The starting design is a 67-residue minibinder that lays a four-stranded sheet against a bacterial nucleotidyl transferase domain-containing protein.

Target sequence: MTFIFPMAGHGSRFVKQGFKIPKYMIEVKGKTLFEYSIESLPLEIADKIIFICLKEHEAFNVSQFIKNRVNHPNIEIIALNSVTRGQAETVLFSKNHVDMNDEIVIYNIDTSFNSKKLKELLLDDNLKKDGVLGAFVDRSDDNKWSFAKLDQKGKVICTTEKEKISDYALTGLYHFSKAEDFFITANKWIEEGKTIKNEFYIAPMYNDLIAQGKEYVIDIADTFTPLGTPEEVKEFESKN

Starting binder: MSIDVWYLNLKNRRGDDVVVQVFFYEDENIAKINVYYGDDVYYYDVEVRDEEELARKLARILRKFLR

In silico complex, binder last:
Amino acid sequence: MTFIFPMAGHGSRFVKQGFKIPKYMIEVKGKTLFEYSIESLPLEIADKIIFICLKEHEAFNVSQFIKNRVNHPNIEIIALNSVTRGQAETVLFSKNHVDMNDEIVIYNIDTSFNSKKLKELLLDDNLKKDGVLGAFVDRSDDNKWSFAKLDQKGKVICTTEKEKISDYALTGLYHFSKAEDFFITANKWIEEGKTIKNEFYIAPMYNDLIAQGKEYVIDIADTFTPLGTPEEVKEFESKN
Amino acid sequence: MSIDVWYLNLKNRRGDDVVVQVFFYEDENIAKINVYYGDDVYYYDVEVRDEEELARKLARILRKFLR
């Protein structure tokens, strides 16, 4: 099982507000945003961990920053020369570092969650089906998330980006029981130009796989904290 | 390998923010320049031998943003 962390965005909202370091290096309550995010995942079950960063972030020693904070025997760091058109395109740059028959877990460094059941679910071949989507319960009218709709048996029947279709918002954790399912689908979406607000998102790609007969379940997080904007980070900092 | 980082927070004549990041790769004679204006980011890769040439090329790039 390979964990893949796309973190090759500019963090424009942070840069514009005067942050001179990458957003994931910002420290809140004694930990970096990076640490809050990666500690959401059971890193010990990964055979390999891949971080996909911007090359310009080596000015802040991102390689050593990661290695000092992640205790794992098999870490790979991919440095991109430029930003991409979103998370799906960023993860595609890891294609040559991943066995297409292996499982992958993709997670963005812009949220934090706690799920007591996630590790057990990811290790259970019978329960996880063709993959797992991380979720949290959102009862607001806000459309800003990715969403999943379930049938009565808990199977994902539809996913959306920025359109609320259920109370199940997505945390940004995307598991595929076969890496090829992600890579083939993502390449197809890029070739067809299927963007949402000029970005290639992972969540809506599950619809193609569902239409092919693949089965997905969700993992409902016990807690969820958005960390993707300066306002969200400030709100997190203000909590006890 | 040394990467020199500049950060500029400028305003155009209308008072709009123009925020600039510069990553100068001294050993490669390359500078990467990111200009944040409005909702967009503009990217420039320029060949430069030293900080003086970088400053001149940066000023030329920024002219259209600072109008």

Near the middle of the sheet, binder Phe23 rests on target Glu56, Ala59 and Phe60. Binder Asn34 hydrogen-bonds to target Glu56, while binder Tyr36 and Tyr43 hydrogen-bond to target His10.

All structures here are predicted, and every outcome is computed from them rather than measured. Each mutant introduces substitutions into the reference, the best binder so far, and is compared with it.

## Mutant 1: p.Val19Pro

Binder Val19, in strand 2, only grazes target Val15 and Lys16. With proline here, the design ranks worse. No reliable pose emerges, possibly because proline lacks the amide hydrogen used in strand pairing and disturbs the sheet.

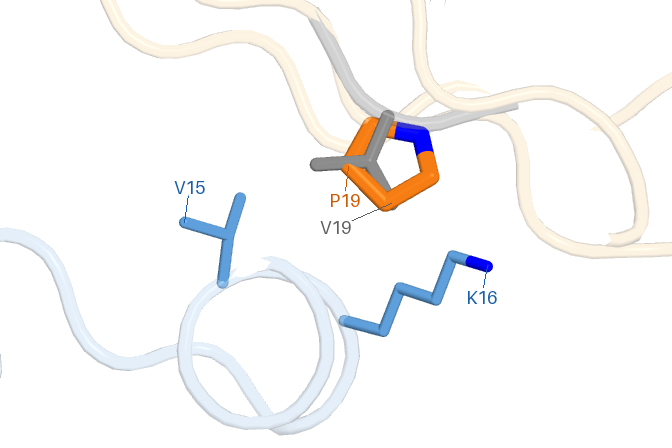
The site of p.Val19Pro, with the old side chain in gray, the new one in orange, and target Val15 and Lys16 in blue. The close-ups each come from a single predicted structure, whose polar contacts are dashed; a bond that most other predictions lack is treated as absent in the text.

## Mutant 2: p.Tyr43Glu

In strand 4, binder Tyr43 hydrogen-bonds to target His10 and lies against it and Val83. The glutamate mutant is a far better predicted binder and becomes the reference.

Glu43 keeps the His10 contacts and touches target Ser82, while binder Lys32 gains a salt bridge to target Glu56. A smaller, flexible acceptor may suit this polar patch well enough to offset the like charge of nearby Glu56.

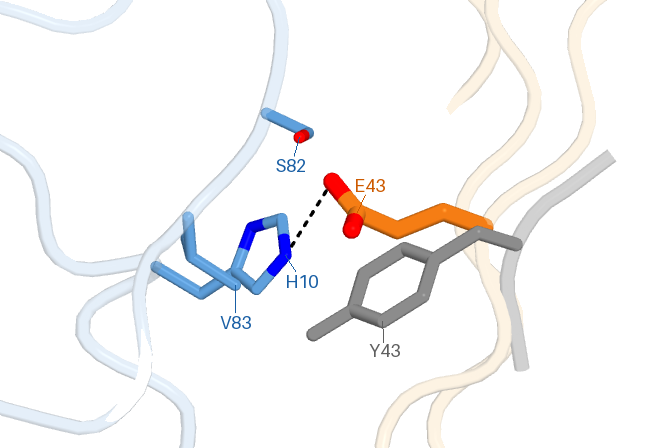
p.Tyr43Glu beside target His10, Ser82 and Val83.

## Mutant 3: p.Ile3Lys

Binder Ile3, in strand 1, leans on target Glu58 and Ala59. Lysine ranks worse. It retains only Ala59 and forms no salt bridge with Glu58, suggesting that branched hydrophobic packing is worth more here than an opposite charge.

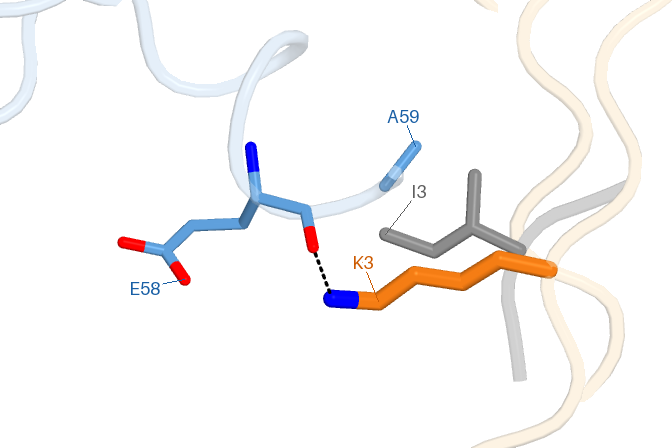
p.Ile3Lys with target Glu58 and Ala59.

## Mutant 4: p.Tyr7Phe

In the reference, binder Tyr7 of strand 1 hydrogen-bonds to the target backbone at Val15 and Gly18 and touches Lys20. Removing its hydroxyl leaves the ranking essentially unchanged, and tyrosine stays. Phe7 packs against all of these residues, which may compensate for the lost bonds.

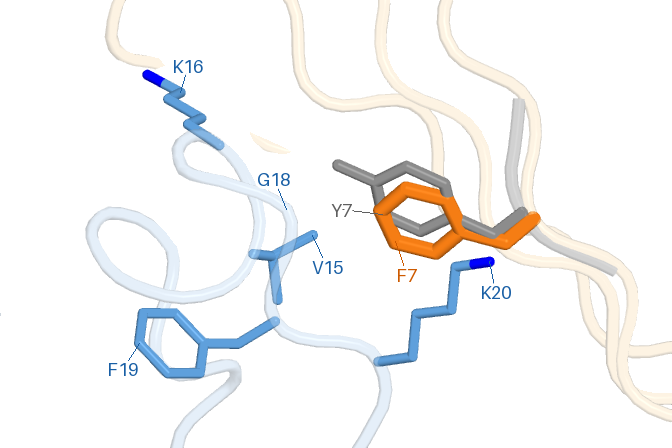
p.Tyr7Phe among target Val15, Gly18 and Lys20.

## Mutant 5: p.Phe23Pro, p.Val41Ile, p.Glu43Gln

Binder Phe23, in strand 2, covers target Glu56, Ala59 and Phe60. In strand 4, binder Val41 touches target His10, and binder Glu43 engages target His10 and Ser82. The combination ranks far worse and cannot be placed with confidence. Trading a central ring for a strand-breaking proline is a plausible cause, though no substitution is isolated.

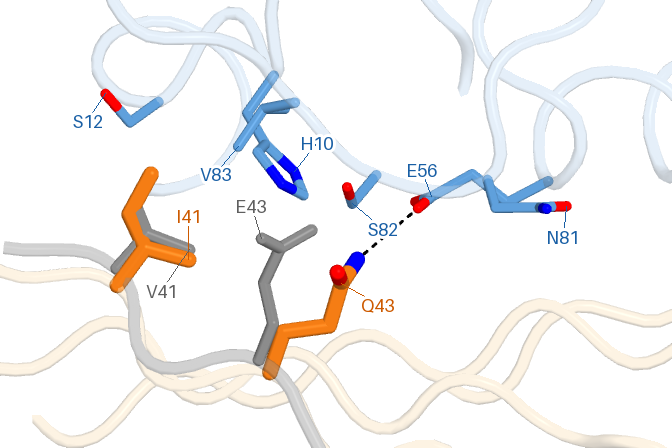
p.Glu43Gln and p.Val41Ile near target His10, Glu56 and Ser82.

## Mutant 6: p.Asp45Phe

Binder Asp45, in strand 4, has no consistent target partner. Phenylalanine makes a better predicted binder and is carried forward.

The ring settles on target Asn81. Elsewhere, binder Tyr25, Lys32 and Asn34 gain packing against target Lys55, Glu56 and His10, respectively. The larger side chain probably extends the interface and helps seat the sheet.

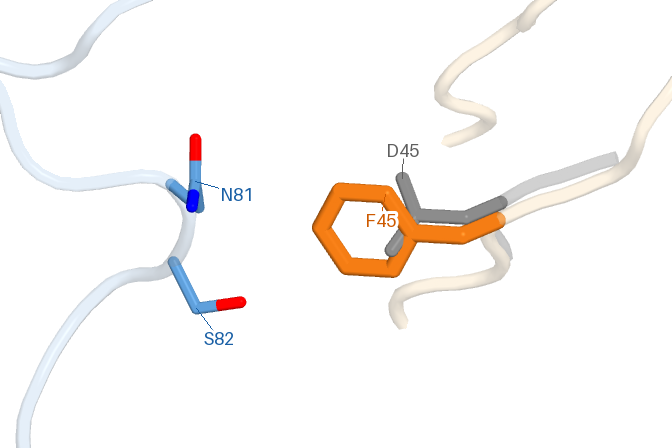
p.Asp45Phe next to target Asn81 and Ser82.

## Mutant 7: p.Tyr7Phe, p.Asn9Met, p.Tyr25Phe

Binder Tyr7 hydrogen-bonds to the backbone of target Val15 and touches Lys20, while its strand neighbor Asn9 makes no lasting contact. Binder Tyr25, in strand 2, meets target Lys55 and hydrogen-bonds to the Glu56 backbone. This mutant ranks better, so all three substitutions enter the reference.

Phe7 lies on target Val15, Gly18 and Lys20, Met9 reaches target Gly18, and Phe25 covers target Lys55 and Glu56. Binder Val5 loses contact with target Phe60. Broader nonpolar packing may explain the gain. Since p.Tyr7Phe alone is neutral in mutant 4, the other two may matter more, but their shares are unknown.

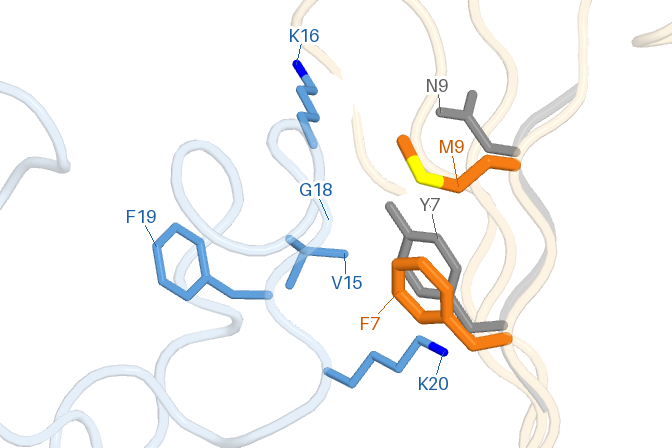
p.Tyr7Phe and p.Asn9Met with target Val15, Gly18 and Lys20.

## Mutant 8: p.Phe7Trp

Binder Phe7 sits against target Val15, Gly18 and Lys20. Enlarging it to tryptophan gives a poorer predicted binder. Trp7 keeps Lys20 but exchanges the others for target Phe60. Binder Met9 also leaves Gly18, and binder Glu43 loses a hydrogen bond to target Ser82. The indole seems bulky enough to shift the sheet.

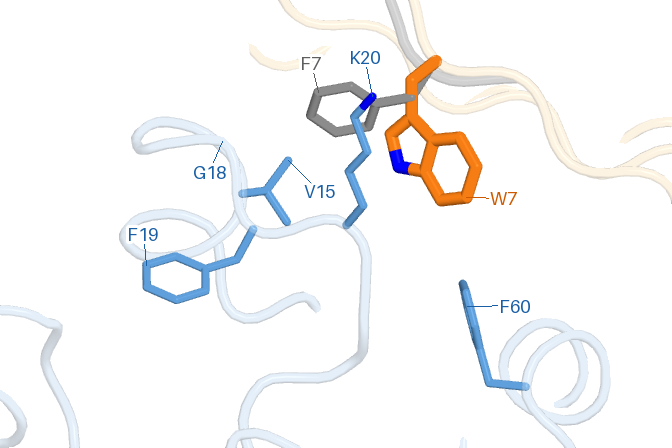
p.Phe7Trp amid target Val15, Gly18, Lys20 and Phe60.

## Mutant 9: p.Phe23Tyr, p.Asn34Arg, p.Val41Ser

Binder Phe23 contacts target Glu56, Ala59 and Phe60. Binder Asn34, in strand 3, hydrogen-bonds to target Glu56 and, like binder Val41, touches target His10. The mutant ranks far worse, with no dependable pose. An added hydroxyl and a long arginine could crowd the center, and serine could weaken packing, but these effects cannot be separated.

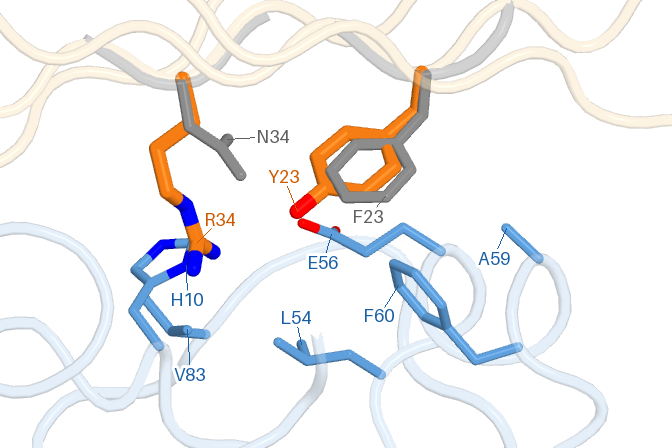
p.Phe23Tyr and p.Asn34Arg superimposed on the reference pose, near target His10, Glu56 and Phe60.

## Mutant 10: p.Phe23Tyr, p.Tyr36His, p.Asp39Tyr

Binder Phe23 has the same partners as before. Binder Tyr36, in strand 3, hydrogen-bonds to target His10 and spans Ser12, Val15 and Lys16, while binder loop residue Asp39 just brushes that lysine. The result is a far poorer predicted binder whose placement is uncertain. Sharing p.Phe23Tyr with mutant 9 makes the hydroxyl suspect, although shrinking Tyr36 could also be responsible.

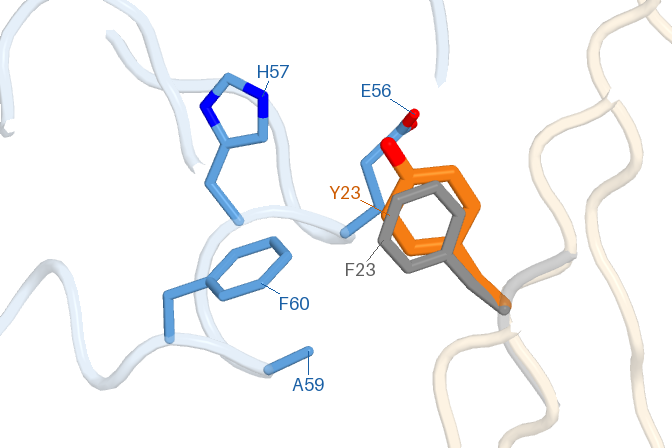
p.Phe23Tyr overlaid on the reference pose, with target Glu56, Ala59 and Phe60.

## Mutant 11: p.Phe7Gln, p.Asn34Thr, p.Phe45Asn

Binder Phe7 contacts target Val15, Gly18 and Lys20, binder Asn34 meets target His10 and Glu56, and binder Phe45 rests on target Asn81. Replacing all three ranks worse.

Gln7 hydrogen-bonds to the Gly18 backbone, Thr34 only skims His10, and Asn45 finds no stable partner. Binder Glu43 loses target Ser82 and Val83, while binder Val5 gains target Lys20 and Phe60. Together, the lost ring packing and polar contacts apparently outweigh the gains.

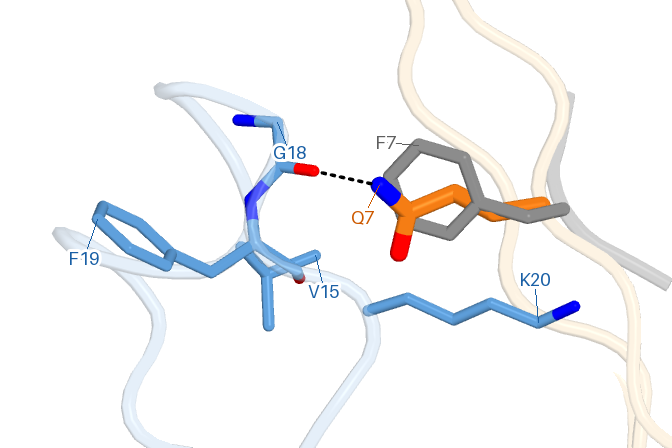
p.Phe7Gln alongside target Val15, Gly18 and Lys20.

## Mutant 12: p.Trp6Gly, p.Leu8Tyr, p.Arg67Gln

Binder Trp6 and Leu8, in strand 1, and the terminal Arg67 make no persistent target contact. The mutant ranks about level with the reference and is not kept. The replacements also stay off the target, which probably explains the tie but says little about folding stability.

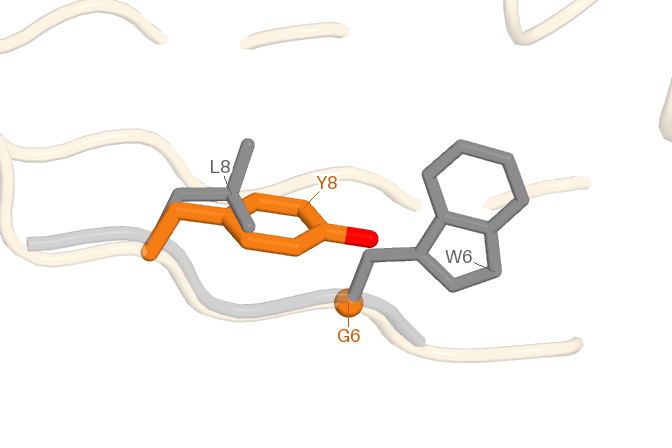
p.Trp6Gly and p.Leu8Tyr, with no target residue near enough to draw.

## Mutant 13: p.Phe25Arg

Binder Phe25 lies across target Lys55 and Glu56. With arginine, the design ranks far worse. There is no trustworthy pose to inspect, but losing the ring and bringing positive charge toward Lys55 are both plausible penalties.

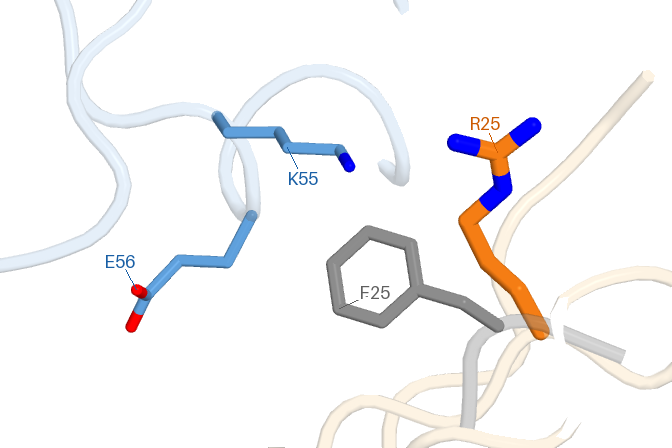
p.Phe25Arg mapped onto the reference pose, beside target Lys55 and Glu56.

## Mutant 14: p.Asp50Ser

Binder Asp50 occupies a loop away from the target. Serine makes no appreciable difference to the ranking and is not adopted. It gains no contact, so the charge here seems unimportant to the interface.

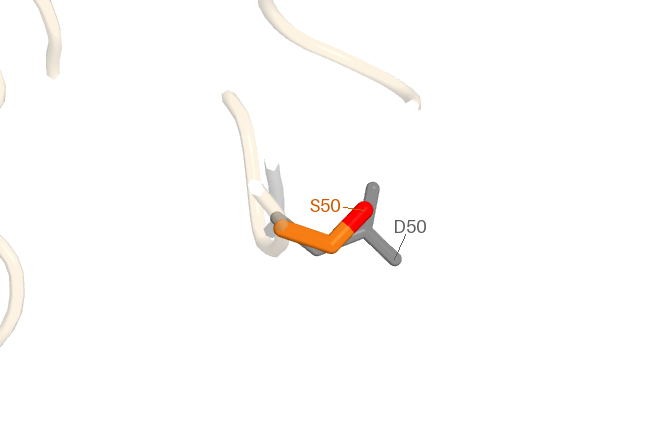
p.Asp50Ser, with no target residue within drawing range.

## Mutant 15: p.Ile30Tyr

Binder Ile30, in strand 3, lacks a regular target contact. The tyrosine mutant is a comparable predicted binder, and the reference stands. Tyr30 adds a hydrogen bond to target Lys55, perhaps worth little because water can satisfy both groups.

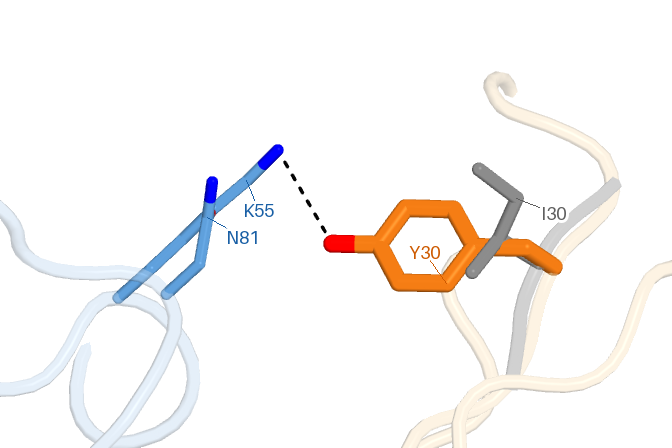
p.Ile30Tyr near target Lys55 and Asn81.

## Mutant 16: p.Met1Ser, p.Tyr44His, p.Arg49His

The binder's terminal Met1 touches target Glu58, whereas binder Tyr44 in strand 4 and Arg49 in a loop have no steady partners. The ranking hardly moves, and the substitutions are left behind. Ser1 is only in glancing contact with Glu58 and neither histidine engages, suggesting that the terminal packing counts for little.

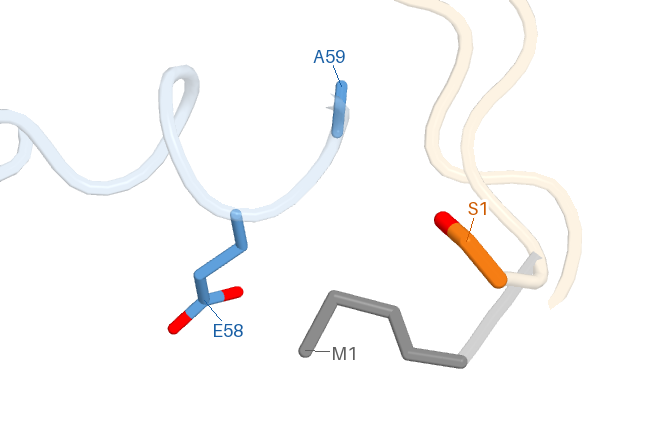
p.Met1Ser with target Glu58 and Ala59, the old binder superimposed on the new pose.

## Mutant 17: p.Glu26Lys

Binder loop residue Glu26 does not consistently reach the target. After charge reversal the design ranks about the same, leaving the reference in place. Lys26 is likewise unengaged, the likely reason, and binder Val5 regains target Phe60 without evident benefit.

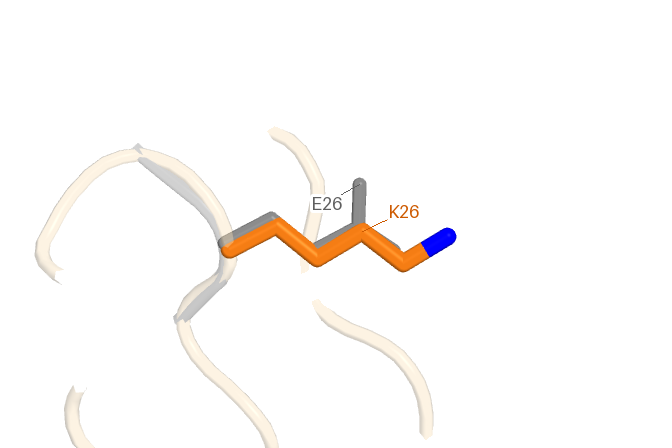
p.Glu26Lys, with no target residue close enough to show.

## The final design and what the predictions favor

Mutant 7 is the best design overall, carrying p.Tyr7Phe, p.Asn9Met, p.Tyr25Phe, p.Tyr43Glu and p.Asp45Phe. It ranks far better than the start, and its interface is confidently predicted.

Final binder: MSIDVWFLMLKNRRGDDVVVQVFFFEDENIAKINVYYGDDVYEYFVEVRDEEELARKLARILRKFLR

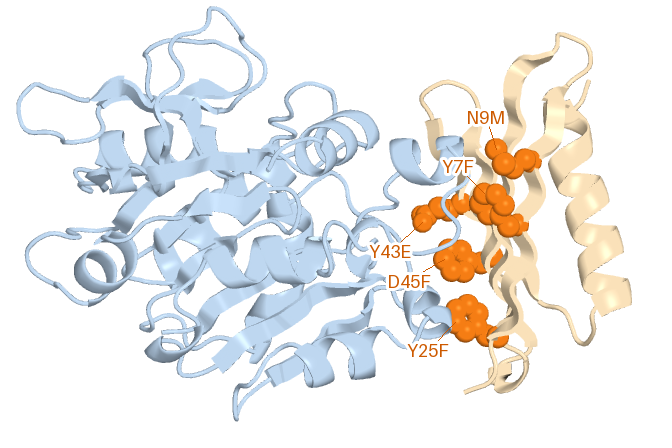
The final complex, with the target pale blue, the binder pale orange and side chains that differ from the start as orange spheres.

The predictions favor an intact sheet that combines nonpolar packing with a polar network around target His10 and Glu56. The clearest single gains come from binder Glu43, a hydrogen-bonding partner for target His10 and Ser82, and binder Phe45, a ring against target Asn81.

Binder position 7 suits phenylalanine or tyrosine beside target Val15 to Lys20, position 25 an aromatic ring over target Lys55, and position 3 a hydrophobic side chain. Binder Met9, the central Phe23, and the hydrogen-bonding Asn34 and Tyr36 appear worth keeping, though they are only tested in combinations.

The predictions disfavor strand prolines, lysine at binder position 3, tryptophan at 7 and arginine at 25. Substitutions away from the interface, or an extra peripheral hydrogen bond, bring no clear predicted gain.